Side-chain changes in a minibinder against an antitoxin

A loop glutamate of the target, an antitoxin, stood out in a site otherwise rich in leucine and valine. An 86-residue minibinder against this site was varied, and each variant was compared with the best design so far, called the working design. All structures, and all gains, losses and neutral effects, were estimated by computation rather than measured.

Target sequence: MDVVTYSDARAQLKSVMDRAIHDKQEVVVTRKKGESVVVVSLETWNAVNETLHLLSTPNNASRLRASIAQLDAGTGEERELPE

Starting binder: SRVLDLLQSLGPAAVSIFFQLVGELAAGLFSEGDRREYERLLRMAERIAEAYMRGEVDEAVRRENESLVREVAAFTERMIEKRRAQ

The predicted pose of the binder on its target:
Amino acid sequence: MDVVTYSDARAQLKSVMDRAIHDKQEVVVTRKKGESVVVVSLETWNAVNETLHLLSTPNNASRLRASIAQLDAGTGEERELPE
Amino acid sequence: SRVLDLLQSLGPAAVSIFFQLVGELAAGLFSEGDRREYERLLRMAERIAEAYMRGEVDEAVRRENESLVREVAAFTERMIEKRRAQ
């Protein structure tokens, strides 16, 4: 697990992504006010969601998708998950 | 187990987030004992993640994380089995 500041992640975005994708090394990006995000590869995220799906019902699956849509993976793109 | 294999590939921050989501999805399955164990494990996961974020990681913290990962996997597997029994 690597911990970097927002400024470092912005300056070194390719390196952050390469570590998450190729080394399967999660990167925690810290921001002001103690806010943090976790950067993981899409492959890792899909594996997590596959496992979580086993606990899902139609009702809580909708709430889970809404919660995930608020997360930013740090790719520089904003994403919303369709329902 | 597949849950354990997944969690062993994650760092402590991701494990903590994973387990928070387990709680959101599975709280309806919790017995009274399950709720107490969930809360205990979640506090451990958050504490360990904070230690890693501060760089305050010694061998004791590493062993505690390894034990936590196994307990979280086992708890999650029990909740999956409870879901299947419904």

At the start, target Glu26 was hydrogen-bonded to the backbone of binder Gly11, Ala13 and Ala14, where the binder's second helix begins. That helix continued across target Val38, Leu52 and Leu55.

The L10R change was predicted to impair binding. Binder Leu10 had only grazed target Glu26, Thr44 and Val48. The arginine hydrogen-bonded to Thr44 but lay near target Lys24, and repulsion between the positive charges may have outweighed the new bond.

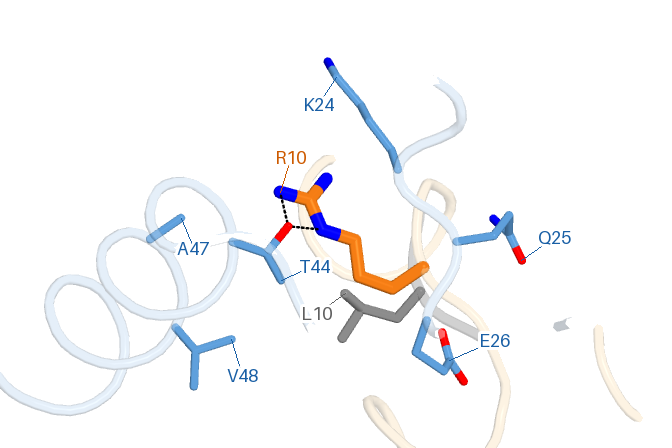
L10R is shown near target Lys24, Glu26 and Thr44, with the old side chain gray, the new one orange and target residues blue. These views use one predicted model apiece and draw its polar contacts as dashes; the text goes by what most predictions agree on, which may be fewer bonds.

With L6K, predicted affinity was much lower. Leu6, in the binder's first helix, had rested against target Ala47 and Val48. The variant could not be placed reliably, perhaps because this nonpolar patch offers nothing to offset the burial of a charge.

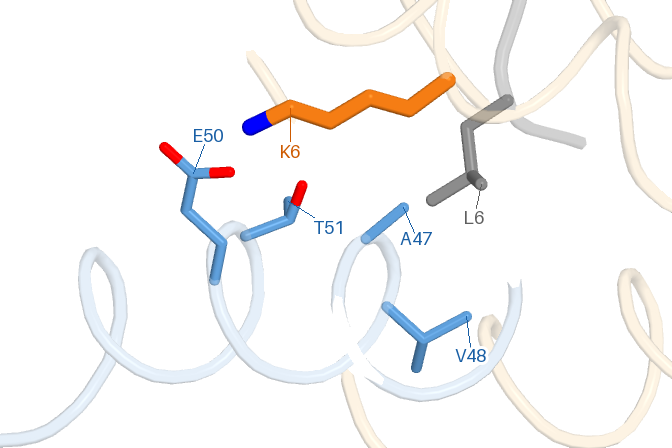
L6K is shown with target Ala47, Val48, Glu50 and Thr51.

Together, R2A and A13R were predicted to diminish binding. Binder Arg13 reached target Val38, but the backbone bonds from positions 13 and 14 to target Glu26 disappeared, as did the salt bridge from binder Arg2 to target Glu50. Either change could have been responsible.

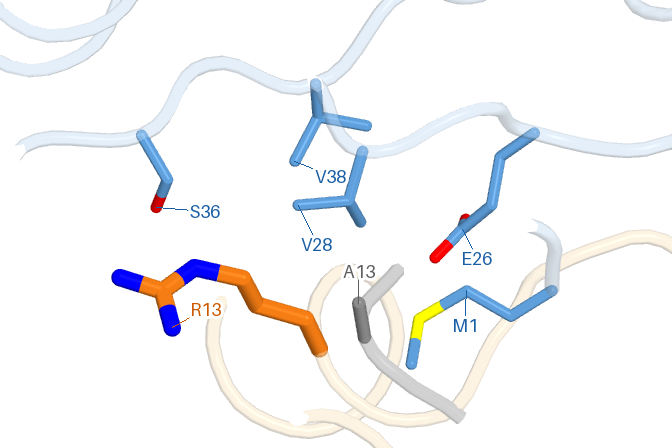
A13R is shown with target Glu26, Val28 and Val38.

The variant carrying M53F and I80D was far inferior by the score and gave no dependable model of the complex. Binder Met53 had contacted target Val28, and binder Ile80 had lain against target Leu54 and Leu55. Aspartate would be expected to suit those leucines poorly, although its effect was not separated from that of the phenylalanine.

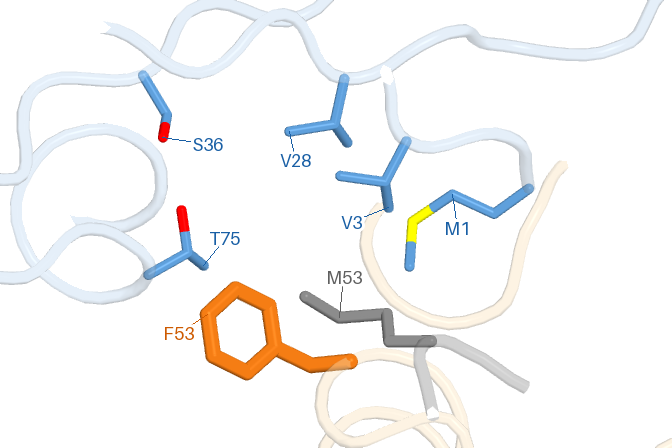
M53F is shown with target Met1, Val3 and Val28.

Pairing F18L with R83A greatly reduced predicted binding and left the binder's placement uncertain. Binder Phe18 had covered target Thr51 and Leu52, while binder Arg83 had donated a hydrogen bond to the backbone of target Leu55. Leucine offers less surface and alanine cannot make that bond, so both changes may have contributed.

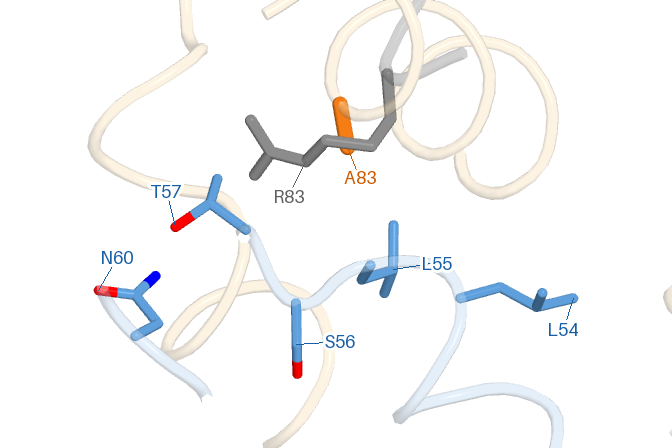
R83A is shown with target Leu54, Leu55 and Thr57.

G11A was predicted to impair binding severely. Gly11, in the loop before the binder's second helix, had bonded through its backbone to target Glu26. No trustworthy complex emerged, but glycine adopts backbone angles that are unfavorable for alanine, and this turn may depend on them.

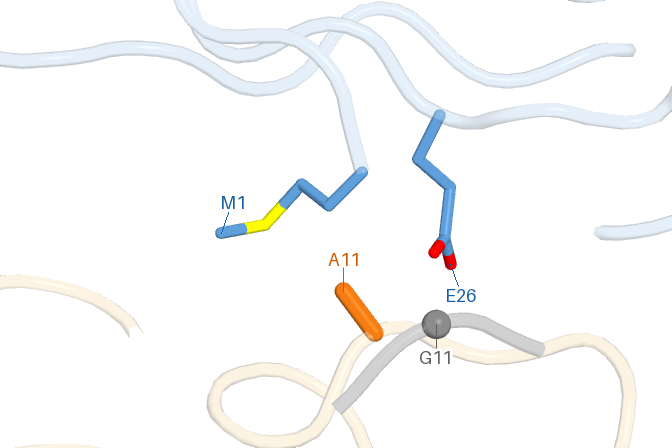
G11A is shown with target Met1 and Glu26.

Predicted affinity was much lower for T76M combined with R83T, both in the binder's fourth helix. Binder Thr76 had only brushed target Leu55, and a threonine at 83 is probably too short to reach that residue's backbone as arginine did. The binding mode was unresolved, and neither change was tested alone.

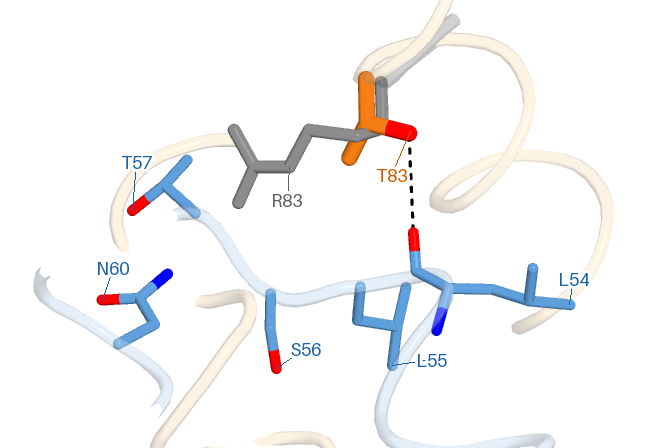
R83T is shown with target Leu55, Ser56 and Thr57.

A14N was predicted to diminish binding sharply. The backbone of binder Ala14 had bonded to target Glu26, whereas the variant had no well-defined position on the target. A polar amide may be poorly accommodated beside target Val38 and Val40.

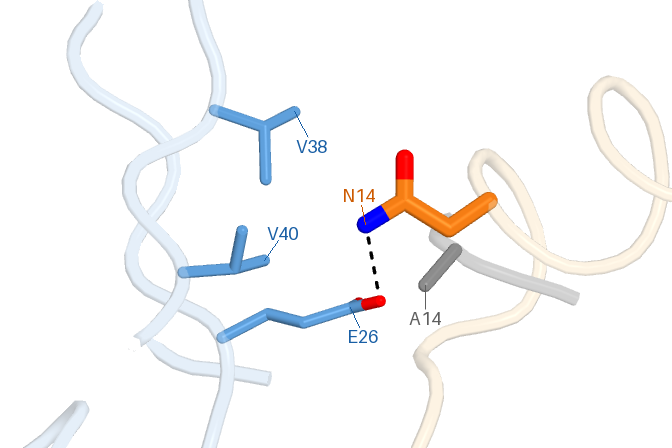
A14N is shown with target Glu26, Val38 and Val40.

L25V improved predicted binding, and this variant became the working design. Binder Leu25 had touched target Leu52, Leu55, Asn60 and Leu64, with a backbone hydrogen bond to Asn60; valine kept only Leu55. Elsewhere, binder Phe18, Leu21 and Arg83 gained contact with target Val48, Trp45 and Pro58, respectively. The smaller side chain may have let the binder settle more favorably overall.

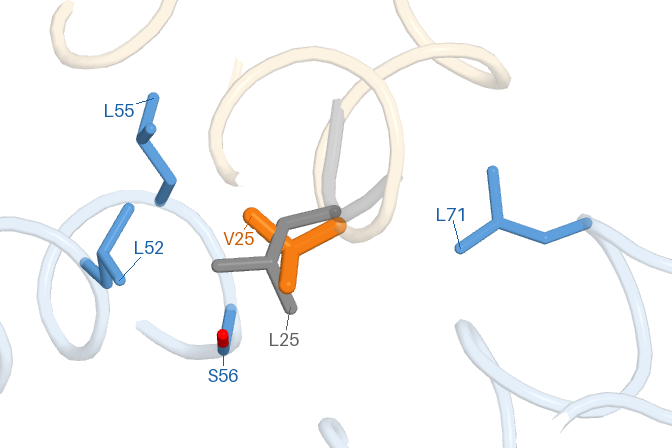
L25V is shown near target Leu52, Leu55 and Ser56, with the old binder laid onto the new pose.

Predicted binding was essentially unchanged by V22L, which was not retained. Either side chain at this second-helix position met target Leu55, suggesting some tolerance for size, although binder Phe18 and Arg83 lost their contacts with target Val48 and Pro58.

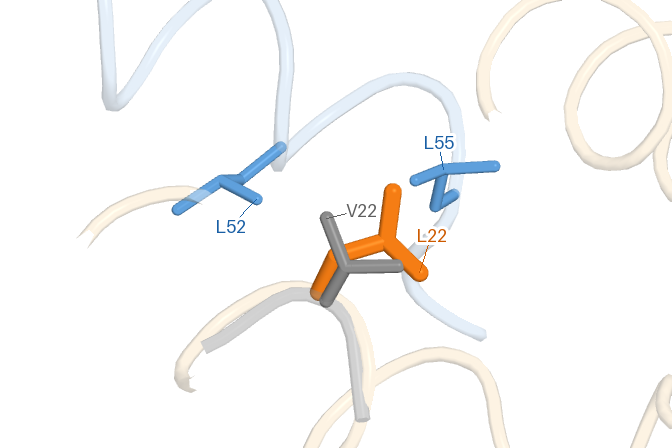
V22L is shown with target Leu52 and Leu55.

The combination of L6R and A13S was far inferior by the score, with no reliable bound arrangement. Binder Leu6 had contacted target Ala47 and Val48, and the backbone of binder Ala13 had bonded to target Glu26. The earlier L6K result pointed to the charge at position 6, but a contribution from serine could not be excluded.

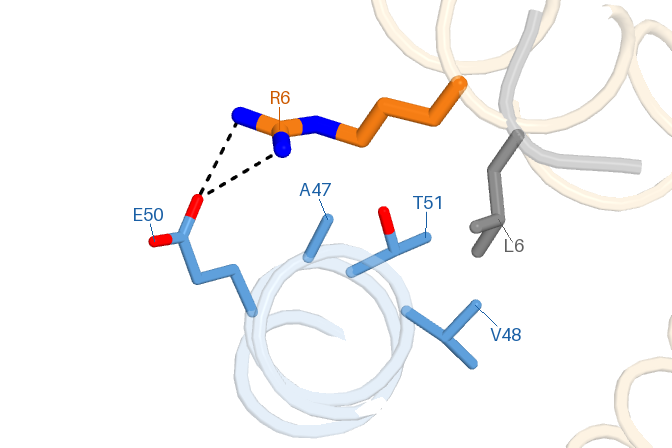
L6R is shown with target Ala47, Val48 and Glu50.

M53I, in the binder's third helix, was predicted to boost binding and joined L25V in the working design. Isoleucine contacted target Val28 just as methionine had, so the contacts did not explain the gain. A less flexible side chain may cost less to hold in place.

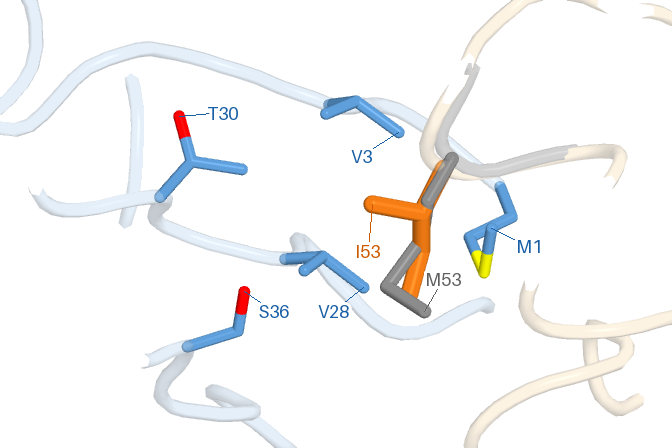
M53I is shown with target Val3, Val28 and Thr30.

Introducing L21M and I80W together made predicted affinity much lower. Binder Leu21 had sat against target Trp45 and Leu52, and binder Ile80 against target Leu54 and Leu55. Tryptophan may have been too bulky, or methionine a poorer fit; the modelled complex was too uncertain to tell.

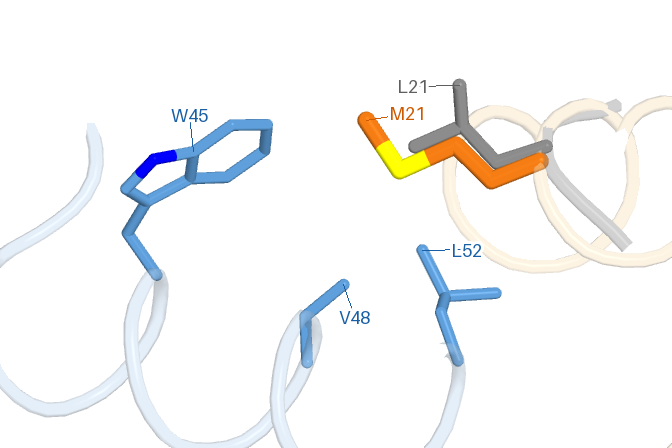
L21M is shown near target Trp45, Val48 and Leu52, with the variant laid onto the earlier design's pose.

I53R strongly reduced predicted binding. The arginine gave up isoleucine's contact with target Val28 and only skimmed target Met1, Val3, Thr30 and Ser36. Binder Ala13 and Ala14 also stopped packing against target Glu26. The strand surface around Val28 appeared to prefer a nonpolar partner to a long, charged one.

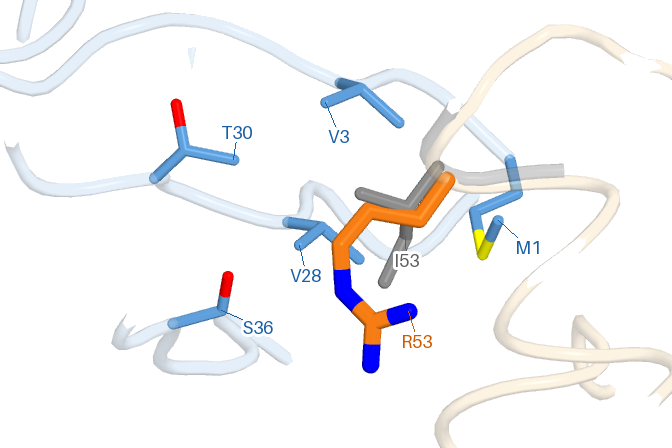
I53R is shown with target Met1, Val3, Val28, Thr30 and Ser36.

For I17E, predicted affinity was far lower. Ile17, in the binder's second helix, had leaned on target Val38, but glutamate found no stable partner, and binder Ala13 and Ala14 again lost their packing with target Glu26. A carboxylate facing valine probably disturbed the seating of this end of the helix.

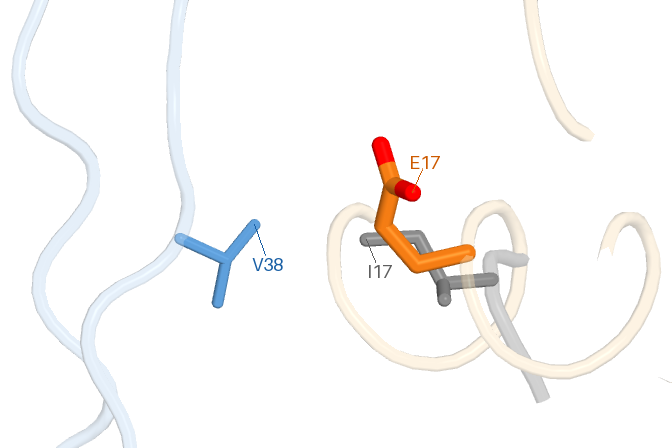
I17E is shown with target Val38.

A14M and A51L were jointly predicted to improve binding, and both entered the working design. Binder Met14 preserved alanine's backbone bond and packing with target Glu26 while extending to target Val38, Val40 and Trp45. Binder position 51 made no lasting target contact before or after. The added hydrophobic packing made methionine the likelier source of the gain, though no variant isolated it.

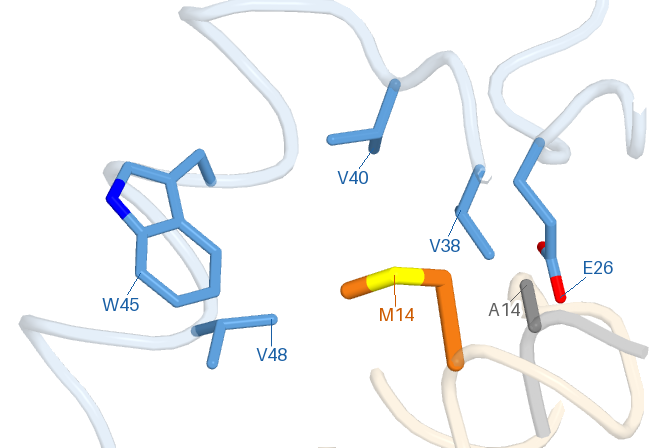
A14M is shown with target Glu26, Val38, Val40 and Trp45.

M14K was predicted to impair binding greatly, and the binder could no longer be positioned with confidence. Lysine might in principle pair with target Glu26, but methionine had also reached target Val38, Val40 and Trp45. As with asparagine, a polar group probably did not suit these hydrophobic neighbors.

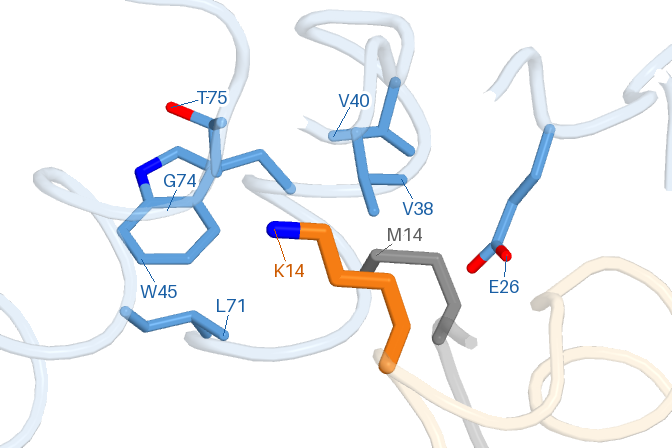
M14K is shown with target Glu26, Val38, Val40 and Trp45.

The best design overall carried A14M, L25V, A51L and M53I, and its predicted affinity was much higher than that of the starting binder.

Final binder: SRVLDLLQSLGPAMVSIFFQLVGEVAAGLFSEGDRREYERLLRMAERIAELYIRGEVDEAVRRENESLVREVAAFTERMIEKRRAQ

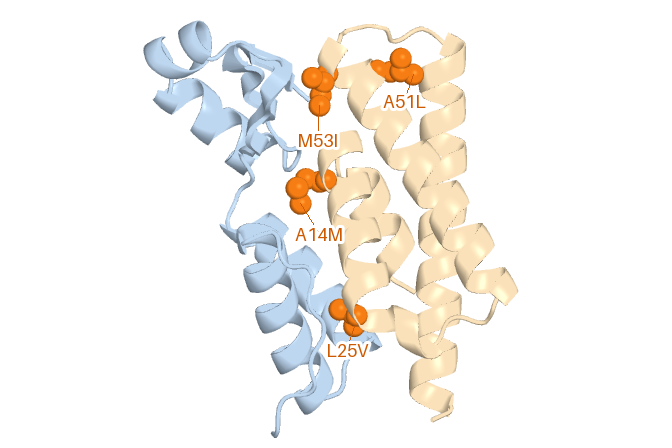
The final complex is shown with the target pale blue, the binder pale orange and the side chains that differ from the start as orange spheres.

Overall, the predictions favored a mostly hydrophobic binder face with polar anchors: the backbone of binder positions 11, 13 and 14 bonded to target Glu26, with glycine preferred at 11, and binder Arg83 bonded to the backbone of target Leu55. On the target's strands, they favored isoleucine at binder positions 17 and 53, facing Val38 and Val28, and probably methionine at 14, reaching from Val38 to Trp45. Along the target's helical surface from Trp45 to Leu55, the preferred binder residues were Leu6, Phe18, Leu21 and Ile80, with valine or leucine at 22 and valine rather than leucine at 25. Support for binder positions 13, 18, 21, 80 and 83 came only from contacts and paired changes. The predictions argued against charged side chains at binder positions 6, 17 and 53, polar ones at 14, and arginine at 10 beside target Lys24.